# Substitutions in a minibinder against a TipAS domain protein

The target was the TipAS antibiotic-recognition domain-containing protein from Liquorilactobacillus hordei.

Target sequence: MEKYQQKIKQKIKDLTETKEMLTQFLTGRSLIDVIKLKEPLRSFEEQYDTEAMLRYSKAREQQTYIQNNSKSNADEIKKQLENIFKKIAILSSAQLPTEMGIQNEIDKLYQLLFKIMGCSLKIFAAIGKEYVVDQRFVSFFEKYGVKDYPEYLATAMKYYVEVKGRE

Starting binder sequence: MEEALRRLRSLEERVRDDPEVYSVFQNTLGTMENIFREQGDSPNAVEVAEMLVLLFAAVVAAVIDS

Predicted complex (target, then binder):
């Protein structure tokens, strides 16, 4: 009983520390320096067995191909995100998050996040949940002037994933 | 530089046991690398990189909550 509680406490501590490290990477400068060096991925591959490495290699090849054939720069990414959230904000006064106009914009958001992060539908819904609870997202969305905008977006993203999951 | 690298290795080790989260980690790093290679430290490149890190933090937080 107590041994399971200690394992759970350690897992929570490890993930909390990981979230804190990502926050420190938000300085940008240290992250830029580390990314340019590319050393961490090599160490990881040495630790997996052959079948796990083959499975990861195939998934990574598909995502690299998509990224290489869908050139993305920061200016275009920023513009696409701003346009998506701005249009949803405008439509939100007259449409429910489940309506087609909103869902078309949510599809654009999913396709963009898939292109730049390779996220699954499950992870896409999870990102939407975090919009509601992470003050950095809450503060980010305040500029669009929609009351409870993070909740609206999370509902729209959840519905999108539910519809796509039935297909 | 060495401290930031050590932190990145620690993050990689923590997410490697979830293949889906690890795939997102690798793809997110790849996207940031391409942006910095093409645009350097431009204000938009830094801003988008910071947003990508925040988005990946959301992915990690969602795993904690599930």
């Amino acid at each position: 009983m107590e041994k399971y509680q200690q394992k759970i406490k350690q897992k929570i501590k490890d993930l909390t520390e990981t979230k804190e490290m990502l926050t420190q990477f938000l300085t940008g400068r240290s992250l830029i320096d580390v990314i340019k060096l590319k050393e961490p991925l090599r160490s990881f591959e040495e630790q997996y067995d052959t079948e796990a490495m083959l499975r990861y290699s195939k998934a990574r090849e598909q995502q690299t191909y998509i990224q290489n054939n869908s050139k993305s720069n920061a200016d275009e990414i920023k513009k696409q995100l701003e346009n998506i959230f701005k249009k949803i904000a405008i439509l939100s006064s007259a449409q429910l998050p489940t309506e087609m106009g909103i869902q078309n914009e949510i599809d654009k958001l999913y396709q963009l996040l898939f292109k730049i992060m390779g996220c699954s539908l499950k992870i896409f819904a999870a990102i939407g949940k975090e919009y509601v609870v992470d003050q950095r997202f809450v503060s980010f969305f305040e500029k669009y002037g929609v009351k409870d905008y993070p909740e609206y977006l999370a509902t729209a993203m959840k519905y999108y994933v539910e519809v796509k999951g039935r297909e | 530089m060495e401290e930031a690298l050590r932190r990145l290795r620690s993050l990689e080790e923590r997410v490697r046991d979830d293949p889906e989260v690890y795939s997102v980690f690798q793809n997110t790093l790849g996207t940031m690398e391409n942006i910095f290679r093409e645009q350097g430290d431009s204000p938009n490149a830094v801003e988008v990189a910071e947003m990508l890190v925040l988005l990946f933090a959301a992915v990690v937080a969602a795993v904690i909550d599930s």

Every structure and outcome here reflects a computed view of the interface, and none was measured in a lab.

## Glu50Asp + Leu54Ala + Ala61Val

Glu50Asp + Leu54Ala + Ala61Val was predicted to bind more tightly than the start and became the best design so far. All three positions lay in binder helix 3. Asp50 lost a marginal contact with target Leu26, Ala54 only grazed target Arg136 and Phe137 where leucine had packed, and Val61 kept target Glu130 but left Lys19.

The binder also shifted, giving up several contacts near its N-terminus and bringing its Ile35 against target Ala74. The local contacts did not explain the gain, and no single substitution could be credited.

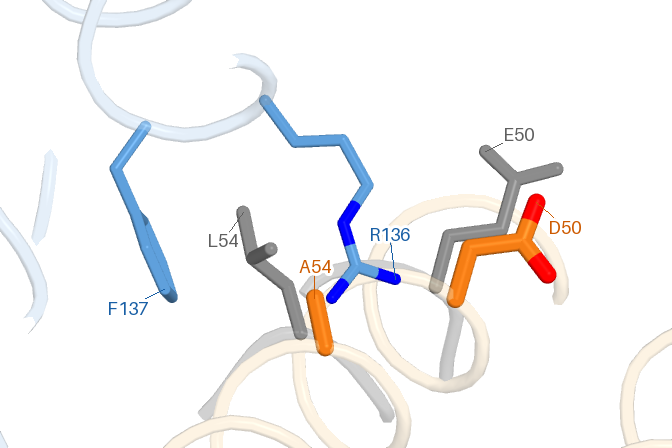
Leu54Ala and Glu50Asp with target Arg136 and Phe137, showing old side chains in gray, new ones in orange and target residues in blue. Dashes in these pictures mark polar contacts in a single prediction; some don't hold up in repeat predictions, and the text doesn't count them.

## Leu8Gln + Arg16Lys + Tyr22Phe

The calculation strongly disfavored Leu8Gln + Arg16Lys + Tyr22Phe. Arg16, in a binder loop, had formed a salt bridge with target Glu39 while sitting near Arg42, and lysine held neither contact. Binder positions 8 and 22 had no stable partners before or after. As the pose shifted, helix 3 lost packing against target Asp75, Leu81 and Phe137, so some of the damage may have been indirect.

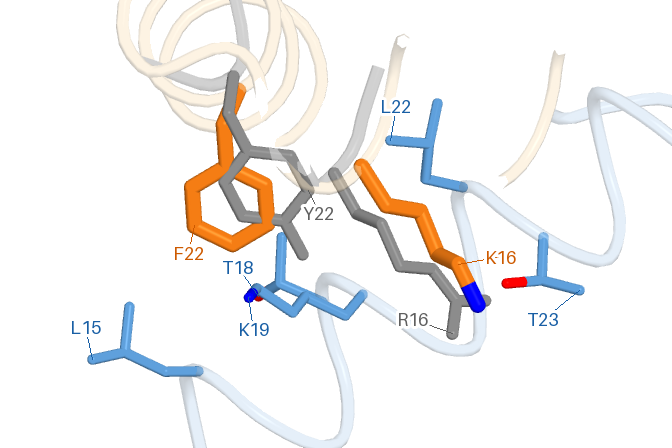
Tyr22Phe and Arg16Lys with target Leu15, Thr18, Lys19 and Leu22.

## Glu2Ile + Val48Ile

With Glu2Ile + Val48Ile, predicted binding was weaker than for the best design so far. Binder position 2 traded packing on target Leu22 for a glancing contact with Gln47. In helix 3, Ile48 met the same target residues as valine had (Ala74, Ile77 and Lys78), so its extra carbon found no new partner. The binder moved, gaining helix 1 contacts but losing those of its Ile35 with target Ala74 and its Ala58 with target Phe137.

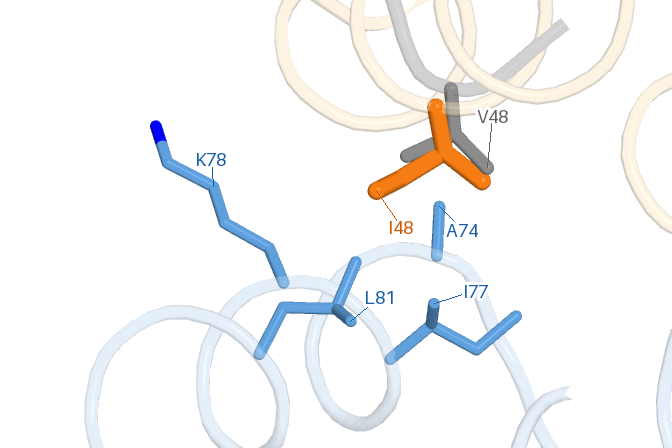
Val48Ile with target Ala74, Ile77, Lys78 and Leu81.

## Arg6His + Arg9Lys + Glu33Ala

Arg6His + Arg9Lys + Glu33Ala was predicted to bind much more weakly. In binder helix 1, Arg6 had brushed target Thr18, while Arg9 had paired with target Glu17 and leaned on Met21. Glu33 in helix 2 had rested against target Phe25 and Ser30. The candidate could not be placed reliably, so its new contacts and the cause of the drop remained unknown.

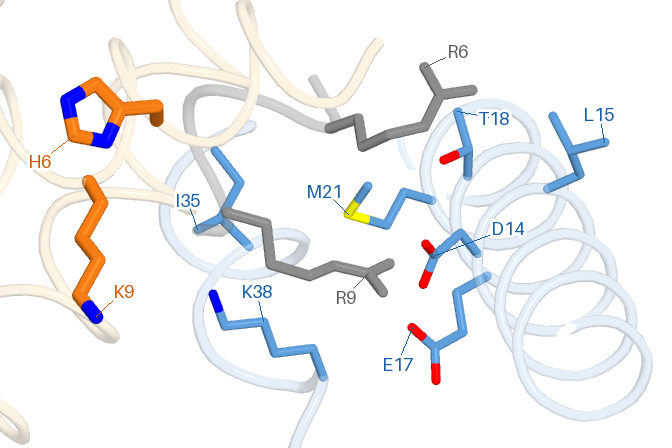
Arg9Lys and Arg6His, overlaid on the earlier pose, with target Glu17, Thr18, Met21 and Lys38.

## Glu20Gln + Leu52Tyr

The pair Glu20Gln + Leu52Tyr was heavily disfavored by the calculation. Glu20 in binder helix 2 had made a hydrogen bond to target Ser120, a salt bridge with Lys122 and a packing contact with Ile123. Binder Leu52 had covered target Ile116 and Met117. Glutamine removed a complementary charge, and tyrosine brought bulk and a hydroxyl to a nonpolar patch. Either might have hurt, but there was no trustworthy pose to check.

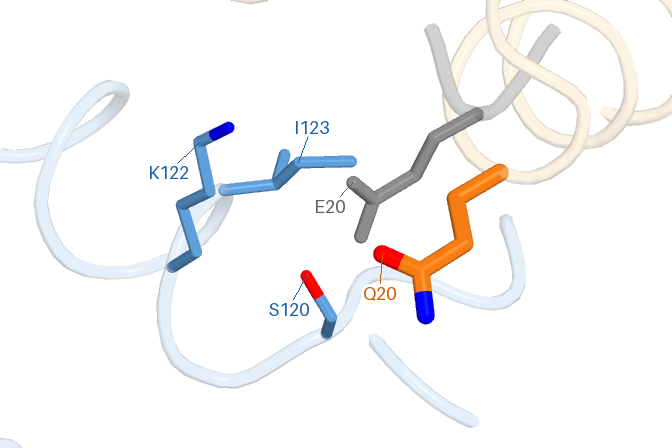
Glu20Gln with target Ser120, Lys122 and Ile123.

## Leu8Phe + Val24Tyr + Met51Ile

Much weaker binding was predicted for Leu8Phe + Val24Tyr + Met51Ile. Binder Val24 had packed against target Met117, and binder Met51 against target Leu81. The candidate adopted a different pose, with Tyr24 unpartnered, Ile51 beside target Lys19 and Phe8 skimming target Phe25. Tyrosine may have been too large for the valine's space, although it was not tested alone.

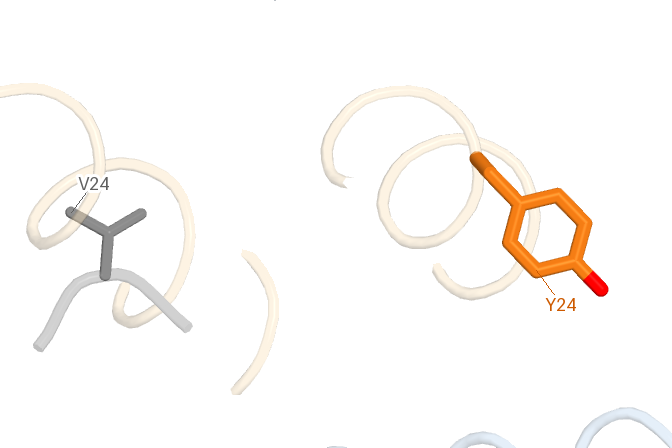
Val24Tyr, with no target residue near enough to be drawn.

## Glu47Thr + Ala62Leu

Glu47Thr + Ala62Leu was strongly disfavored in the prediction. In binder helix 3, Thr47 still touched target Lys78 but could not keep the salt bridge. Near the helix's end, Leu62 retained target Ala126 and lost Glu130, and the pose shifted. Removing Glu47 also relieved a like-charge approach to target Glu82, but that apparently did not offset the losses.

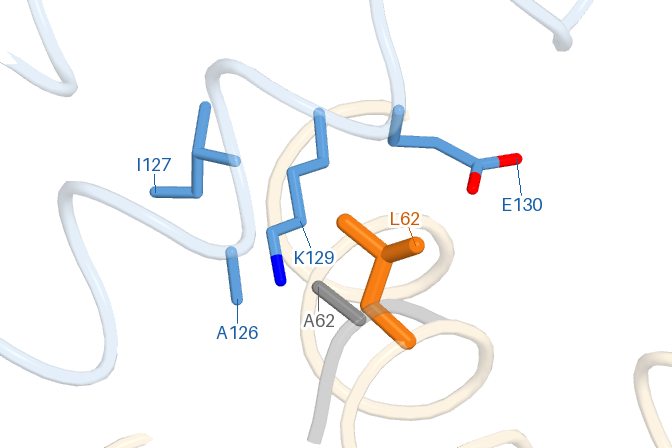
Ala62Leu with target Ala126, Ile127, Lys129 and Glu130.

## Phe25Tyr + Leu29Ile + Glu47Leu

The candidate carrying Phe25Tyr + Leu29Ile + Glu47Leu was expected to bind far more weakly. In binder helix 2, position 25 lost a faint contact with target Ile35, and position 29 came away from target Leu31. Leu47, like threonine before it, lay against target Lys78 without pairing with its charge. That repeated loss suggested the salt bridge mattered, though the shifted pose also cost packing at binder Val48 and Ala58.

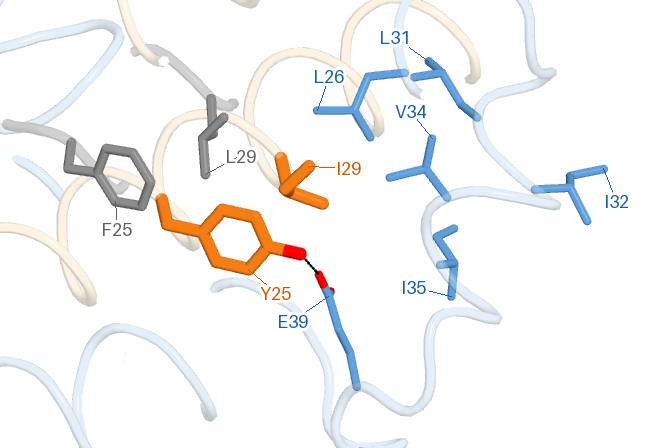
Leu29Ile and Phe25Tyr with target Leu26, Leu31, Ile32 and Ile35.

## Met1Val + Leu55Gly

Met1Val + Leu55Gly weakened predicted binding. The binder's first residue had no lasting contact in either form. Leu55, midway along helix 3, had packed against target Met117 and Phe137, whereas glycine scarcely reached these or Ile127. Binder Asn27 also lost its hydrogen bond to the target Met117 backbone. Glycine was the likelier cause, since it removes hydrophobic surface and tends to destabilize helices.

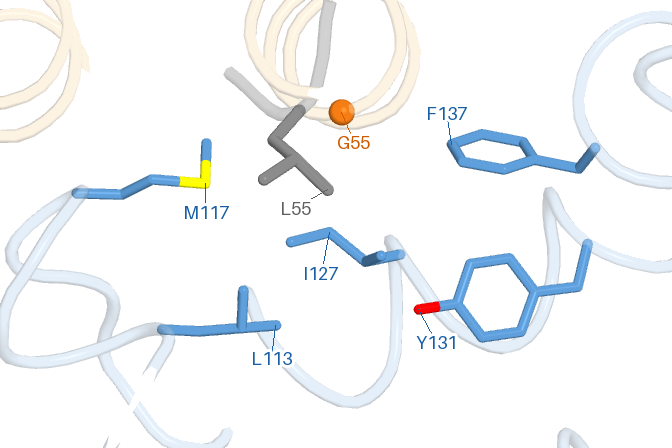
Leu55Gly with target Leu113, Met117, Ile127, Tyr131 and Phe137.

## Gly30His + Asn44Ser + Glu47Gln

The calculation disfavored Gly30His + Asn44Ser + Glu47Gln by a wide margin. Binder Gly30 had no regular partner, but early in helix 3, Asn44 had hydrogen-bonded to target Asp75 and Lys78, and Glu47 had paired with that same lysine. A shorter serine and a neutral glutamine could have undone this polar cluster. The new pose was too uncertain to confirm that.

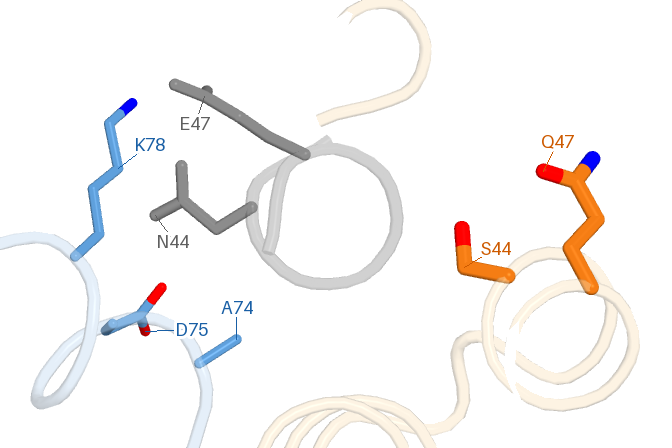
Asn44Ser and Glu47Gln, overlaid on the earlier pose, with target Ala74, Asp75 and Lys78.

## Leu5Gln + Glu20Asp + Ile35Val

For Leu5Gln + Glu20Asp + Ile35Val, modelled binding was much weaker. Binder position 5 lost target Leu31, while Val35 still reached target Ala74. Asp20 kept the negative charge, yet lost the salt bridge with target Lys122 and only grazed Ser120 and Ile123. This suggested that glutamate's length mattered as well as its charge, though the other substitutions and a shifted pose complicated the reading.

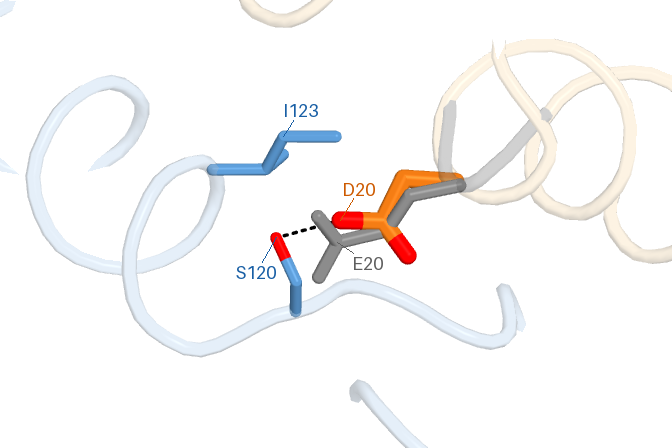
Glu20Asp with target Ser120 and Ile123.

## Leu8Met + Glu33Gly

Leu8Met + Glu33Gly left predicted binding about unchanged and was not carried forward. Binder position 8 remained without a stable contact, and Gly33 gave up the glutamate's packing on target Phe25 and Ser30. Those contacts therefore seemed to contribute little. By extension, losing Glu33 was probably not the main problem in the earlier candidate containing Glu33Ala.

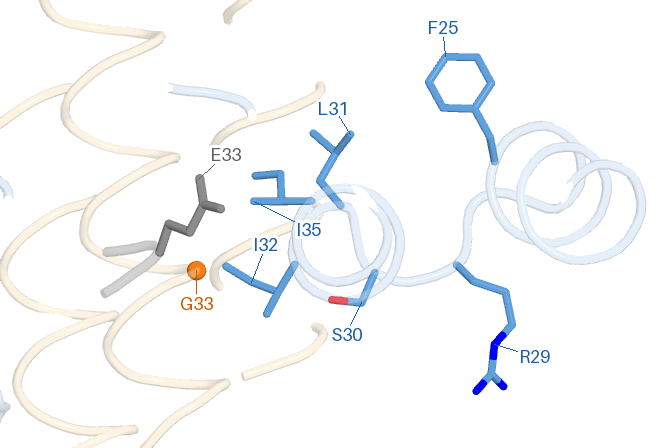
Glu33Gly with target Phe25, Arg29, Ser30 and Leu31.

## Glu12Ala + Glu13Leu + Asn44Ala

Glu12Ala + Glu13Leu + Asn44Ala was predicted to bind far more weakly. In binder helix 1, Glu12 had only brushed target Ile35, and Glu13 had sat near the like-charged target Glu39. The candidate took a different pose in which none of the new residues held a contact. The most plausible loss was at Asn44, because an alanine side chain cannot hydrogen-bond to target Asp75 or Lys78.

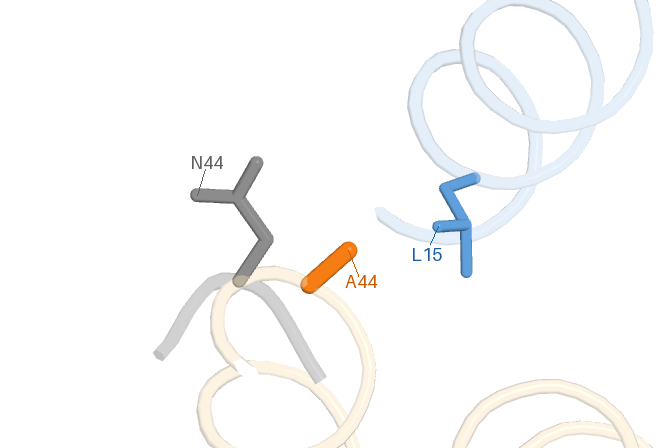
Asn44Ala in the new pose, with target Leu15.

## Met51Phe + Ala57Glu + Val61Ala

The calculation favored Met51Phe + Ala57Glu + Val61Ala, which became the best design so far. Binder Phe51 kept the methionine's contact with target Leu81 and added Phe137 and Phe140, placing a ring among aromatic neighbors. Further along helix 3, Glu57 turned a marginal contact with target Arg136 into a salt bridge.

Position 61 returned to alanine and loosened its contact with target Glu130, while binder Gln39 left target Asn73 as the pose shifted. The aromatic packing and the charge pair were both plausible sources of the gain, but their shares could not be separated.

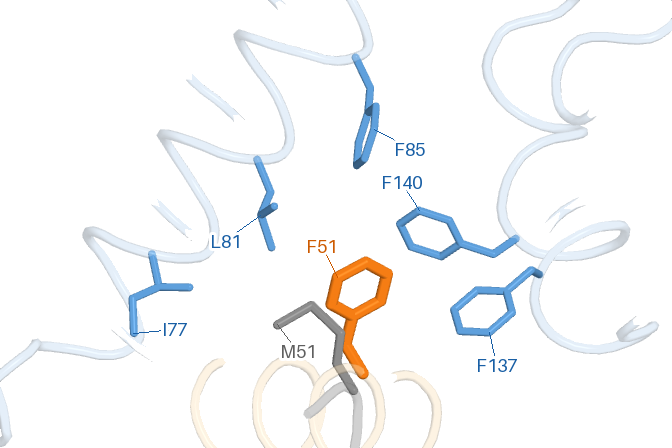
Met51Phe with target Ile77, Leu81, Phe85, Phe137 and Phe140.

## Glu20Lys + Ala62Leu

Against the updated design, Glu20Lys + Ala62Leu was predicted to bind more weakly. Binder Lys20 lost the contacts with target Ser120 and Ile123 and put a positive charge beside Lys122. Binder Leu62 kept target Ala126 but exchanged Glu130 for Lys129. Repulsion was a reasonable explanation, although leucine at 62 had now appeared in two disfavored candidates and may have contributed.

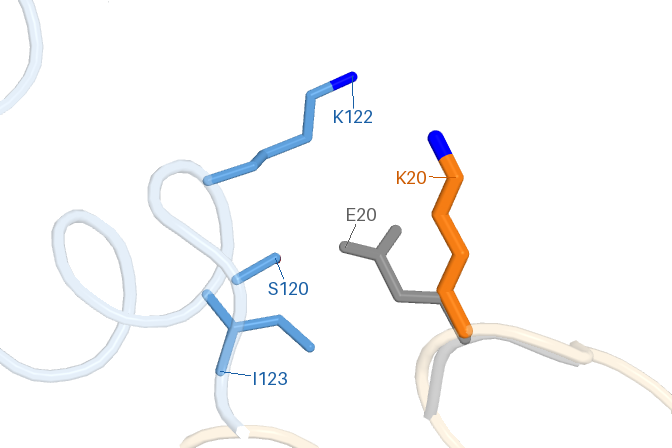
Glu20Lys with target Ser120, Lys122 and Ile123.

## Glu38Pro + Glu47Asp + Leu55Trp

Glu38Pro + Glu47Asp + Leu55Trp was sharply disfavored by the calculation. Binder Trp55 kept target Met117 and Phe137, added Leu113, Phe124 and Ile127, and hydrogen-bonded to Tyr131. Asp47 preserved the salt bridge with target Lys78, so these contacts did not explain the result. Position 38 had no steady target partner, but proline may have distorted helix 2, where binder Ile35 left target Ala74 and binder Phe36 took its place. Crowding by tryptophan was also possible.

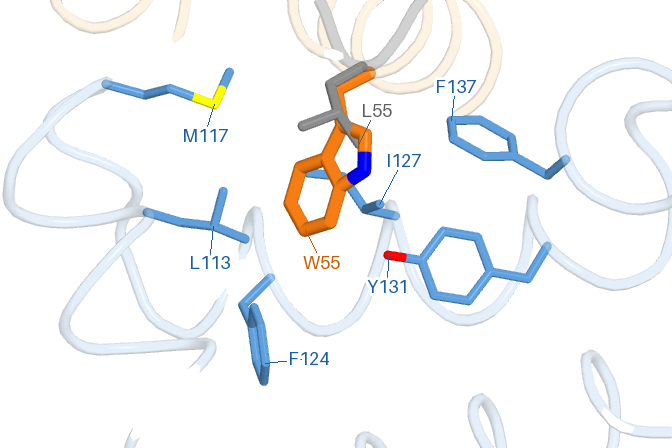
Leu55Trp with target Leu113, Met117, Phe124, Ile127, Tyr131 and Phe137.

## Phe56Leu + Glu57Asp + Ala61Val

Predicted binding fell steeply with Phe56Leu + Glu57Asp + Ala61Val. Within binder helix 3, Leu56 and Val61 made fuller contact with target Met117 and Glu130, respectively. Asp57 still paired with target Arg136 but also lay near the negative Asp134, and the shifted binder lost its Ile35 contact with target Ala74. Repulsion and aspartate's lower helix propensity may have outweighed the added packing.

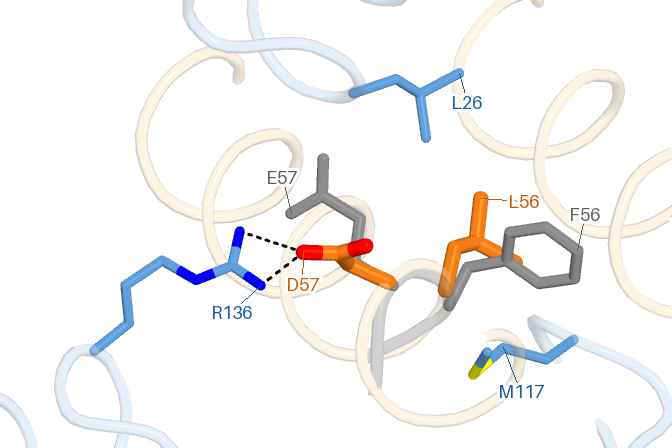
Glu57Asp and Phe56Leu with target Leu26, Met117 and Arg136.

## Thr28Val + Leu52Ile + Val59Leu

Thr28Val + Leu52Ile + Val59Leu was disfavored by the calculation. Val28 in binder helix 2 settled against target Met117, which threonine had only skimmed. In helix 3, however, Ile52 kept target Ile116 but lost Met117, and Leu59 kept target Ile123 but lost Ile127. Binder Ile35, Leu55 and Ala62 also lost packing. The nonpolar surface appeared sensitive to side-chain shape, even among similar hydrophobic residues.

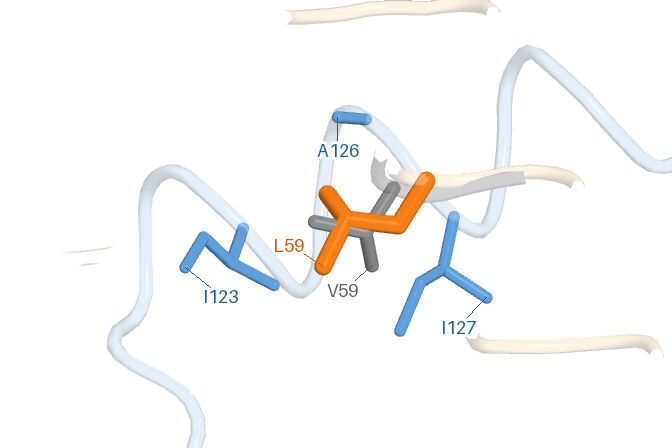
Val59Leu with target Ile123, Ala126 and Ile127.

## Ala54Leu + Ala62Gln

Ala54Leu + Ala62Gln was predicted to bind more tightly, and both substitutions were kept. The restored binder Leu54 packed against target Arg136 as well as Phe137. Gln62 retained target Ala126 and Glu130, reached Lys129 and hydrogen-bonded to Glu130, which neither an alanine nor a leucine side chain could do. A long polar residue seemed to suit this charged edge. Either substitution could have driven the gain, which came despite binder Asn27 losing its hydrogen bond to the target Met117 backbone.

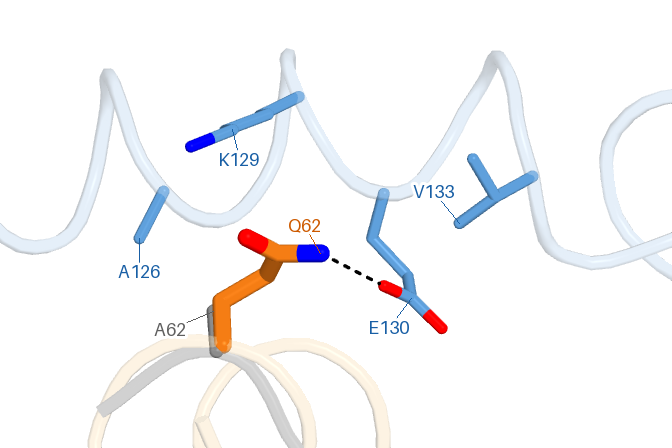
Ala62Gln with target Ala126, Lys129, Glu130 and Val133.

## The final design and what the target wants

That candidate was the best overall and was predicted to bind much more tightly than the start, with a confidently modelled interface. Its net substitutions were Glu50Asp + Met51Phe + Ala57Glu + Ala62Gln.

Final binder sequence: MEEALRRLRSLEERVRDDPEVYSVFQNTLGTMENIFREQGDSPNAVEVADFLVLLFEAVVAQVIDS

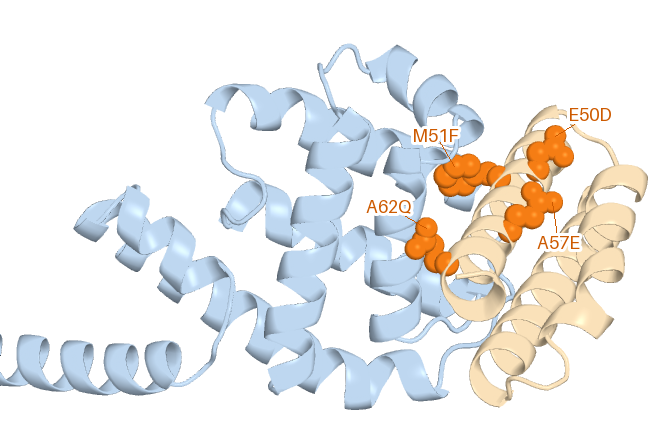
The final complex, with the target in pale blue, the binder in pale orange and side chains that differ from the start as orange spheres.

The predictions favored an interface carried by binder helix 3 and supported by helix 2, with little from helix 1. Its center was hydrophobic: an aromatic residue at 51 against target Leu81, Phe137 and Phe140, leucines at 52, 54 and 55 across target Ile116, Met117 and Phe137, and compact valines at 24, 48 and 59.

Around that center, the favored designs placed glutamates at 20, 47 and 57, facing target Lys122, Lys78 and Arg136, respectively. Amide side chains supplied hydrogen bonds, from binder Asn44 to target Asp75 and Lys78, and from binder Gln62 to target Glu130.

Because substitutions came in groups, the cautions for individual positions remained inferences. The predictions argued against shortening, neutralizing or reversing those glutamates, trimming Asn44, putting tyrosine at 24 or 52, replacing Leu55 with something much smaller or larger, and introducing proline into helix 2.